Biochemist: The target is a DUF3227 domain-containing protein: MEYSTLRKVIKDSIESGLSVLGDGPKDAIITHFLKRYRLRSLEDVAEYSKEFEEFLKLVFGAGAMYLLKAIVKKMFENLDLEYISTEMSFSEAVSEVRKMVKPIR

The starting nanobody, numbered sequentially along its chain, is: QVQLQESGGGLVQAGGSLRLSCAVSGSISNLLDVGWYRQAPGKQREFVASITSSGTTRYRDSVKGRFTISRDNAKNTVYLQMNSLKPEDTAVYYCNALVQNEVVPVISDDYWGQGTQVTVSS

Backbone model:
Amino acid sequence: MEYSTLRKVIKDSIESGLSVLGDGPKDAIITHFLKRYRLRSLEDVAEYSKEFEEFLKLVFGAGAMYLLKAIVKKMFENLDLEYISTEMSFSEAVSEVRKMVKPIR
Amino acid sequence: QVQLQESGGGLVQAGGSLRLSCAVSGSISNLLDVGWYRQAPGKQREFVASITSSGTTRYRDSVKGRFTISRDNAKNTVYLQMNSLKPEDTAVYYCNALVQNEVVPVISDDYWGQGTQVTVSS
Repeated sequence: MEYSTLRKVIKDSIESGLSVLGDGPKDAIITHFLKRYRLRSLEDVAEYSKEFEEFLKLVFGAGAMYLLKAIVKKMFENLDLEYISTEMSFSEAVSEVRKMVKPIR
Repeated sequence: QVQLQESGGGLVQAGGSLRLSCAVSGSISNLLDVGWYRQAPGKQREFVASITSSGTTRYRDSVKGRFTISRDNAKNTVYLQMNSLKPEDTAVYYCNALVQNEVVPVISDDYWGQGTQVTVSS
């Protein structure tokens, strides 16, 4: 899998997972996240997954776990991977799927 | 309320160096980070570098290894050391401060300096 494909999957998975909040709250969260971390696109979460996780925890506290798990589930579905409902954090899940990127090395 | 004062811009030959300064003052207890952006004529403003309150740095790929961002906490001043300058680095350089909003902490308020011109001649 190309890294650009993974970046787009991460973006799409975040947008899909946040859609349960409605478009207004979803767009507000994305806007403030990107501004806070000086990012151009949710695709950058491929490199800033801990920051995204921390931001959702800032917004929702303990409730962030529900949203983060929904996003991880969407990400695995979009990659056609078996989602194991374990205690894998969002940043750990992103780290795992990044290992599937086609190596240049 | 945060005020930013840039300095250190100017004209320099390609391969030369400049050091930009951004003095940050005002109500800065909730300062998250300070960053540098640049804008060349006819182009969009672009991220150059940033440094958090804890000292974590980030760089645009095209300047990595040539530019160094640093801070002096005693002076509340952020520096951008620009080495091996290229004509492509010609732009107005702006500093930007992000401050956590006291009323709604998930909001980051940003403040901009007036900019300082950097011109790199070939």

Structural biologist: All structures here, and every verdict on whether a swap helps, harms or preserves binding, are computed rather than measured.

Biochemist: The first round puts serine in place of the binder's Arg58, which hydrogen-bonds to the target's Tyr48 and the backbone of its Tyr37 and Arg38, and lies against Arg38 and Tyr48. What happens?

Structural biologist: Predicted binding is far weaker, and no reliable pose emerges. Serine is probably too short to reach those partners.

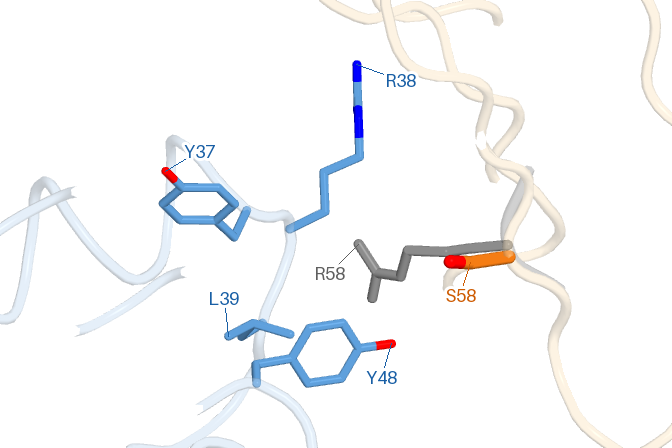
Serine (new, orange) in place of Arg58 (old, gray), laid onto the earlier pose, with target Tyr37, Arg38 and Tyr48 in blue. Here and below, any dashes link polar atoms that lie close in one sampled model; the text goes by what most predictions agree on, which may be fewer bonds.

Biochemist: Back on the starting design, what about leucine in place of Asn96 and arginine in place of Ser108? In CDR3, Asn96 hydrogen-bonds to target Arg38, and Ser108 has a backbone hydrogen bond with target Lys35.

Structural biologist: The pair is predicted to be very damaging, leaving no trustworthy complex. Leucine's side chain cannot hydrogen-bond, and arginine brings positive charge toward a basic patch. Either could be responsible.

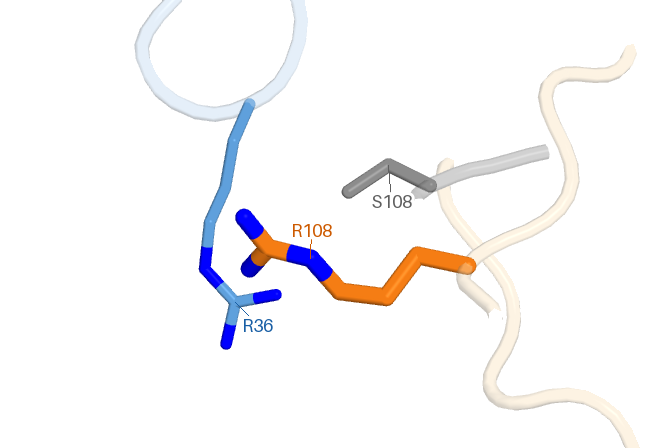
Arginine in place of Ser108, on the earlier pose, with target Arg36.

Biochemist: And tyrosine in place of Val34, with tryptophan in place of Ser50? Both originals only graze target Arg38.

Structural biologist: Computed binding goes down sharply, and the nanobody cannot be placed with confidence. There may be too little room for these rings.

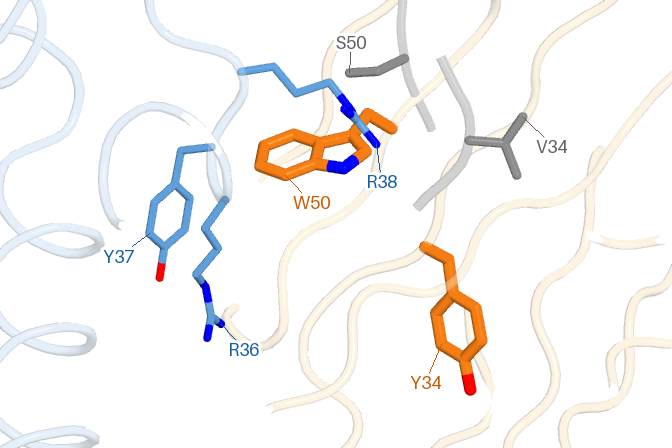
Tyrosine in place of Val34 and tryptophan in place of Ser50, with target Arg36, Tyr37 and Arg38.

Biochemist: Next come isoleucine in place of Gly35 and methionine in place of Ala97, again positions that just brush target Arg38.

Structural biologist: The predicted effect is strongly negative, with no dependable pose. Larger side chains might crowd that arginine or disturb the nanobody's own fold.

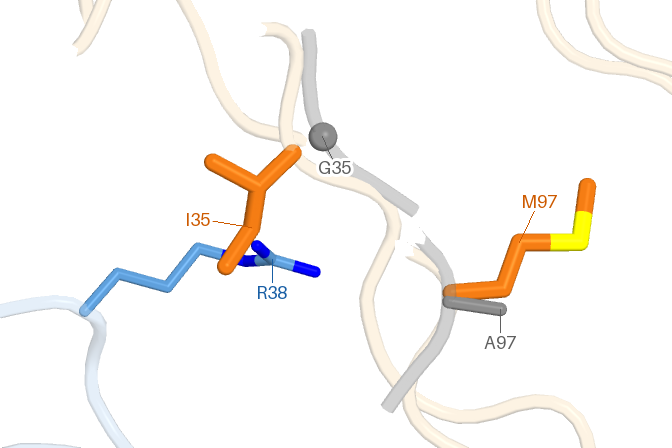
Isoleucine in place of Gly35 and methionine in place of Ala97, on the earlier pose, with target Arg38.

Biochemist: What of tyrosine in place of Leu98 and leucine in place of Ile107? Leu98 rests against target Lys35, Arg36 and Arg38, and Ile107 against target His32.

Structural biologist: Together they make predicted binding much weaker, and the arrangement becomes uncertain. I suspect tyrosine's bulk, though this round cannot separate the two swaps.

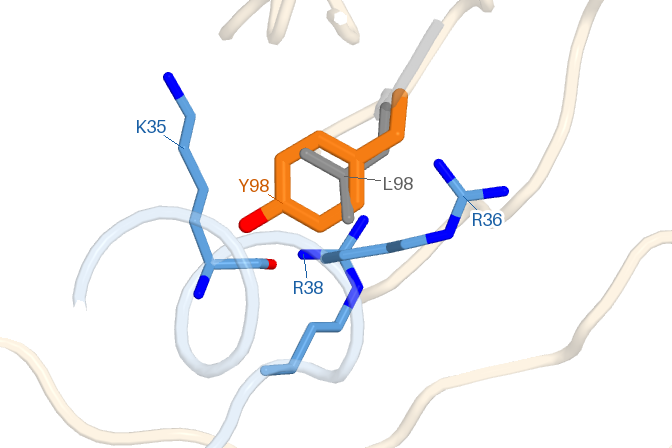
Tyrosine in place of Leu98, on the earlier pose, with target Lys35, Arg36 and Arg38.

Biochemist: Then proline in place of Arg58 and glutamine in place of Leu98, two residues that both contact target Arg38?

Structural biologist: Computed binding falls steeply, without a credible pose. Proline lacks arginine's hydrogen-bonding groups and constrains the backbone, while glutamine makes a nonpolar contact polar. Both may contribute. The starting design remains the running best.

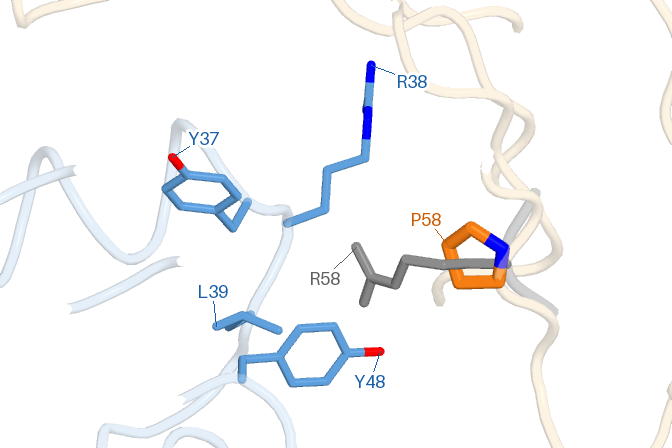
Proline in place of Arg58, on the earlier pose, with target Tyr37, Arg38 and Tyr48.

Biochemist: How about isoleucine in place of Val106 and asparagine in place of Ile107? In CDR3, Val106 sits against target Leu58 and Val59, and Ile107 against target His32.

Structural biologist: That is predicted to be advantageous, and it becomes the running best. The pose shifts: Ile106 meets target His32 and Phe55, while Asn107 only skims His32 and Arg36. The binder's Thr52 now lies against target Tyr37 and Tyr48 and hydrogen-bonds to Glu51. Meanwhile, binder Asp33 and Phe47 lose their packing against target Arg38, and binder Arg58 loses its bond to the backbone of target Tyr37. The gains seem to outweigh the losses, but neither swap can be credited alone.

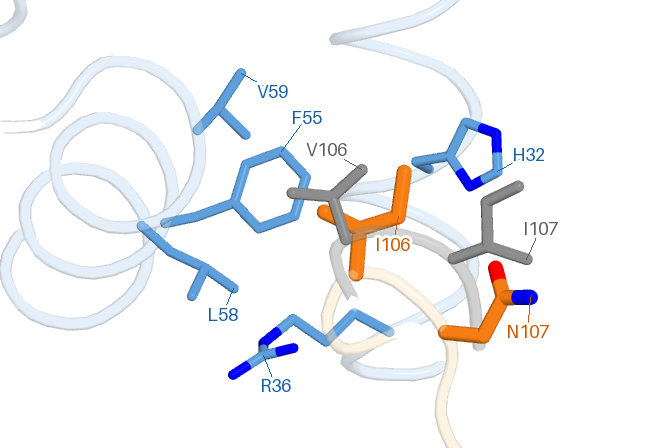
Isoleucine in place of Val106 and asparagine in place of Ile107, with target His32, Arg36, Phe55, Leu58 and Val59.

Biochemist: With those carried forward, the next round has phenylalanine in place of Leu32 and aspartate in place of Ser54. Leu32 in CDR1 leans on target Arg36, and Ser54 in CDR2 hydrogen-bonds to target Glu54.

Structural biologist: The predicted effect is large and negative, and no convincing complex forms. Aspartate may repel the glutamate, and phenylalanine may not fit where leucine does.

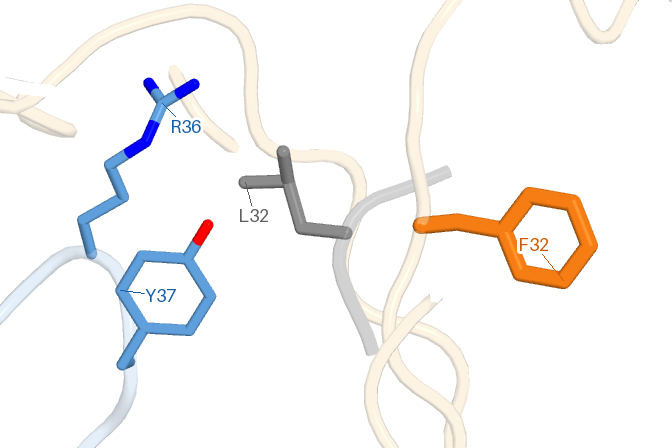
Phenylalanine in place of Leu32, on the earlier pose, with target Arg36 and Tyr37.

Biochemist: What does tyrosine in place of Leu98 do by itself? In this pose the leucine lies against target Arg38.

Structural biologist: It is predicted to be severely damaging, with no reliable placement. This time the swap is isolated, which suggests that a large ring does not fit beside that arginine.

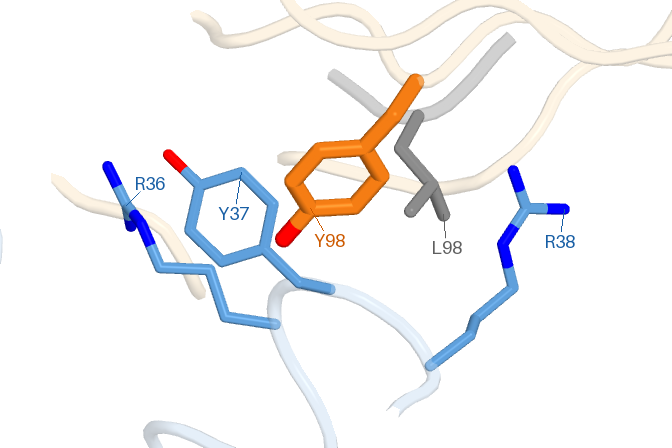
Tyrosine in place of Leu98, on the earlier pose, with target Arg36, Tyr37 and Arg38.

Biochemist: And lysine in place of Ser54, with methionine in place of Leu98? The old residues contact target Glu54 and Arg38, respectively.

Structural biologist: Predicted binding is far weaker, and the pose is unresolved. Lysine looks complementary to glutamate, so charge alone does not explain it. The length and flexibility of either new side chain could be the cost.

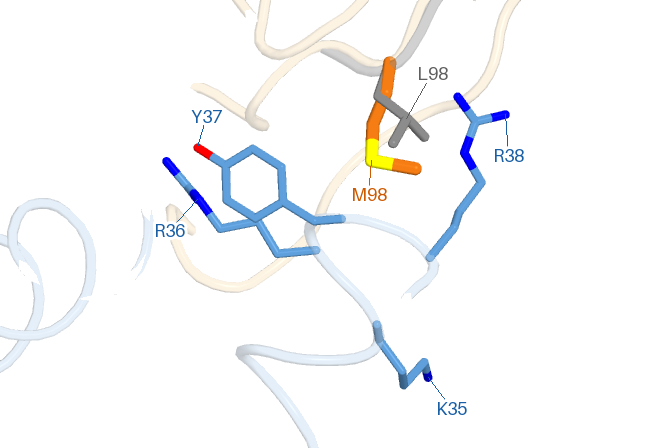
Methionine in place of Leu98, on the earlier pose, with target Lys35, Arg36, Tyr37 and Arg38.

Biochemist: What about glutamine in place of Ser50, a CDR2 residue now in faint contact with target Tyr48?

Structural biologist: Computed binding goes down a long way, leaving no trustworthy pose. Taken with the earlier tryptophan, this suggests the position needs to stay small, however little it touches.

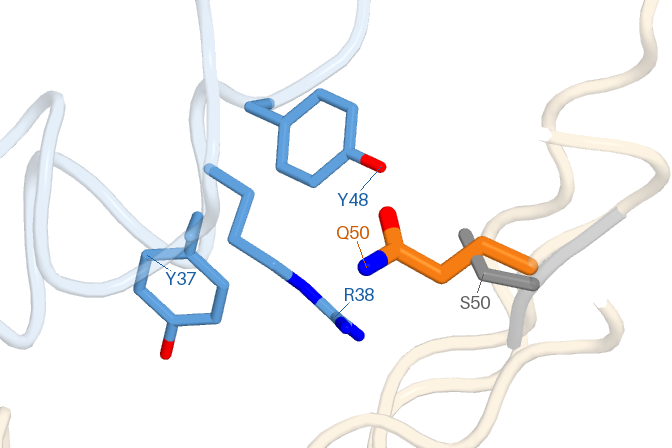
Glutamine in place of Ser50, on the earlier pose, with target Tyr37, Arg38 and Tyr48.

Biochemist: Next is aspartate in place of Pro105, whose backbone in CDR3 hydrogen-bonds to target Arg36.

Structural biologist: The swap is predicted to be highly damaging, and no dependable complex results. An acid could in principle pair with the arginine, but proline's ring probably holds the loop in a useful shape.

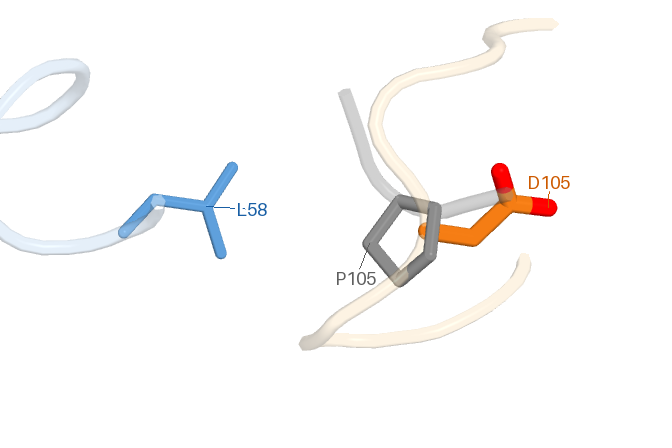
Aspartate in place of Pro105, on the earlier pose, with target Leu58.

Biochemist: And asparagine in place of Pro105, at that same backbone contact with target Arg36?

Structural biologist: Again predicted binding is much weaker, with the placement uncertain. Since a neutral residue also fares badly, losing proline is a likelier cause than adding charge.

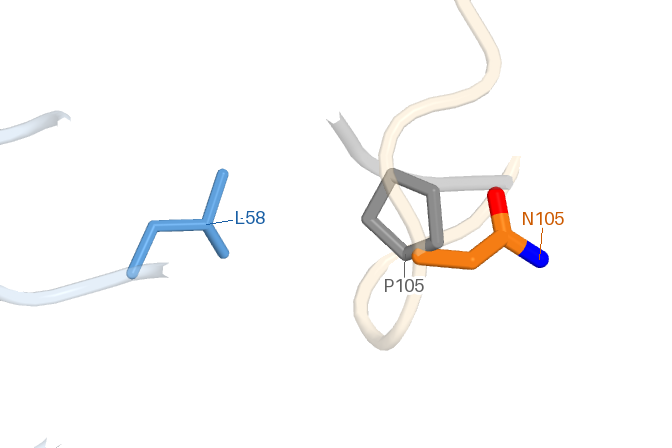
Asparagine in place of Pro105, on the earlier pose, with target Leu58.

Biochemist: How does glutamate in place of Asp110 fare? This CDR3 aspartate pairs with target Lys35 in the starting design, but in the running best it only grazes target Arg38.

Structural biologist: Computed binding goes up, giving a new running best. Glu110 forms a salt bridge with target Arg38, and binder Ser54 gains contact with target Lys50. The extra methylene probably brings the same negative charge within reach.

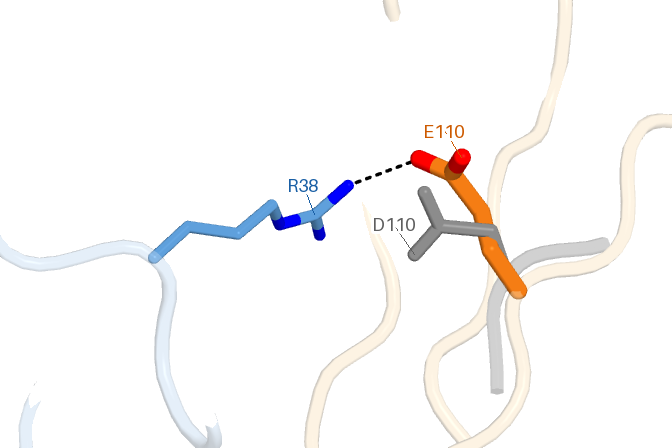
Glutamate in place of Asp110, with target Arg38.

Biochemist: From there, what about tryptophan in place of Asn107 and tyrosine in place of Glu110? Asn107 lightly touches target His32 and Arg36, and Glu110 makes that salt bridge.

Structural biologist: The predicted effect is strongly negative. In a shifted pose, Trp107 lies against target Ala28 and His32, and Tyr110 against target Lys35. Binder Phe47 regains target Arg38, and binder Arg58 bonds to the backbone of target Tyr37 and Arg38. But the salt bridge is gone, binder Leu32 loses its packing with target Arg36, and Thr52 loses its packing with target Tyr37 and Tyr48. The new contacts apparently cannot compensate.

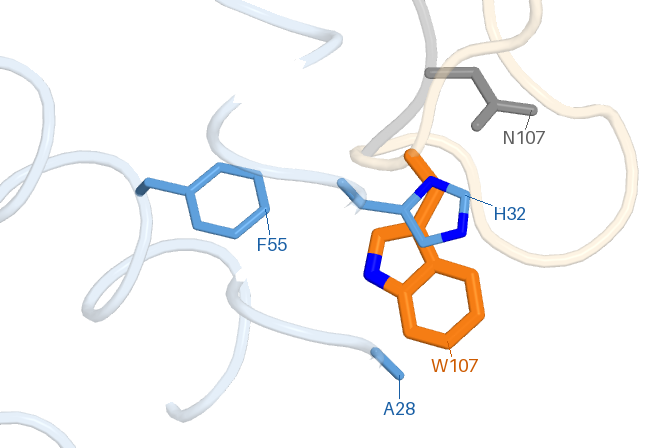
Tryptophan in place of Asn107, with target Ala28, His32 and Phe55.

Biochemist: Returning to the running best, what of leucine in place of Ser54 and valine in place of Leu98? Ser54 touches target Lys50 and hydrogen-bonds to Glu54, while Leu98 rests on target Tyr37 and Arg38.

Structural biologist: Predicted binding is stronger, so both swaps join the running best. Leu54 lies along target Lys50, Glu51 and Glu54, and Val98 against target Arg36 and Arg38. Binder Asp33 gains contact with target Tyr37, Ile106 reaches target Val59, and Asn107 hydrogen-bonds to target His32. Leucine may cover the carbon stems of the charged side chains, and the smaller valine may let the surfaces settle closer, but their contributions cannot be separated.

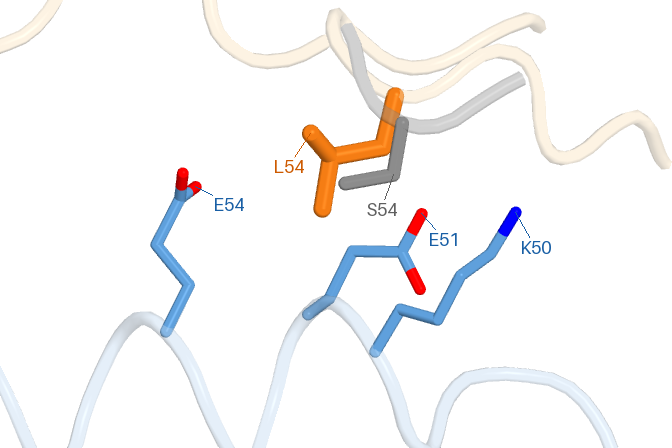
Leucine in place of Ser54, with target Lys50, Glu51 and Glu54.

Biochemist: And phenylalanine in place of Ser108, which now just brushes target Lys35 and Arg36?

Structural biologist: Computed binding drops sharply, with no credible pose, so serine stays. The ring probably crowds the target helix, which would also fit the earlier result with arginine here.

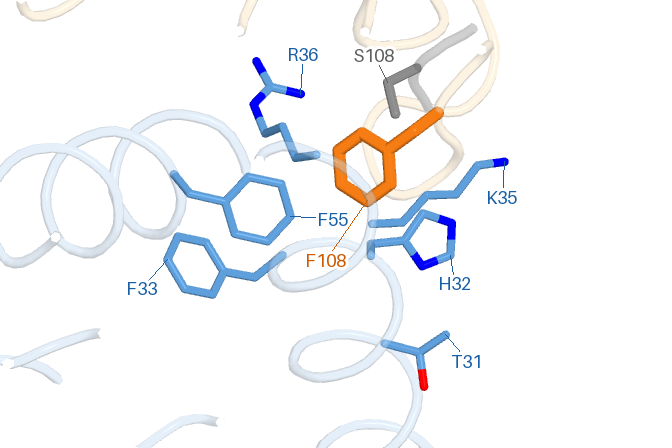
Phenylalanine in place of Ser108, on the earlier pose, with target His32, Lys35 and Arg36.

Biochemist: Which design comes out best overall?

Structural biologist: The one carrying Leu54, Val98, Ile106, Asn107 and Glu110. Its predicted binding is far stronger than the starting design's, and its interface is modelled with confidence: QVQLQESGGGLVQAGGSLRLSCAVSGSISNLLDVGWYRQAPGKQREFVASITSLGTTRYRDSVKGRFTISRDNAKNTVYLQMNSLKPEDTAVYYCNAVVQNEVVPINSDEYWGQGTQVTVSS

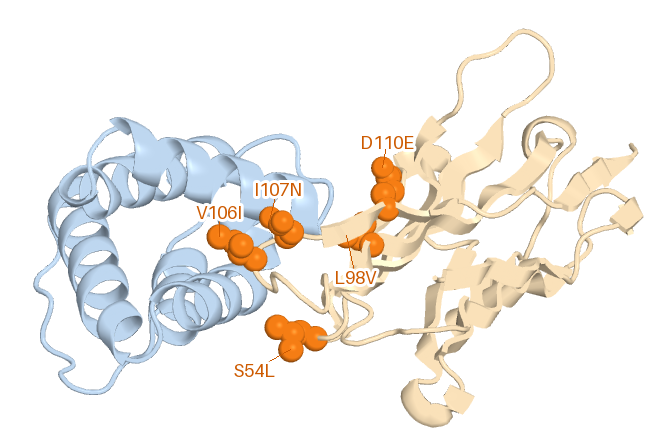
The whole final complex, with the target pale blue, the binder pale orange and the side chains that differ from the start as orange spheres.

Biochemist: So what does this target want from a binder?

Structural biologist: The predictions favor surrounding two target arginines. Arg38, in a loop, takes a salt bridge from the binder's Glu110, a hydrogen bond from its framework Tyr37, and packing from Asn96 and a compact Val98. Arg36, on a helix, lies against binder Leu32 and Val98 and hydrogen-bonds with Gln100 and the backbone of Pro105.

They also favor aliphatic side chains on the target's helices, with small polar residues alongside. Binder Ile106 covers target His32, Phe55 and Val59, while Asn107 bonds to that histidine. Binder Leu54 spans target Lys50, Glu51 and Glu54, and binder Thr52 and Thr56 each rest on target Tyr48 and hydrogen-bond to Glu51.

They argue against replacing the binder's Pro105, enlarging Ser50, or putting aromatic rings at 98 or 108. Keeping Arg58 is favored in the starting pose, although it is not among the final design's main contacts. Added bulk at binder positions 32, 34, 35, 97 and 107, tyrosine at 110 and charge at 54 are also suspect, though that evidence comes only from paired swaps.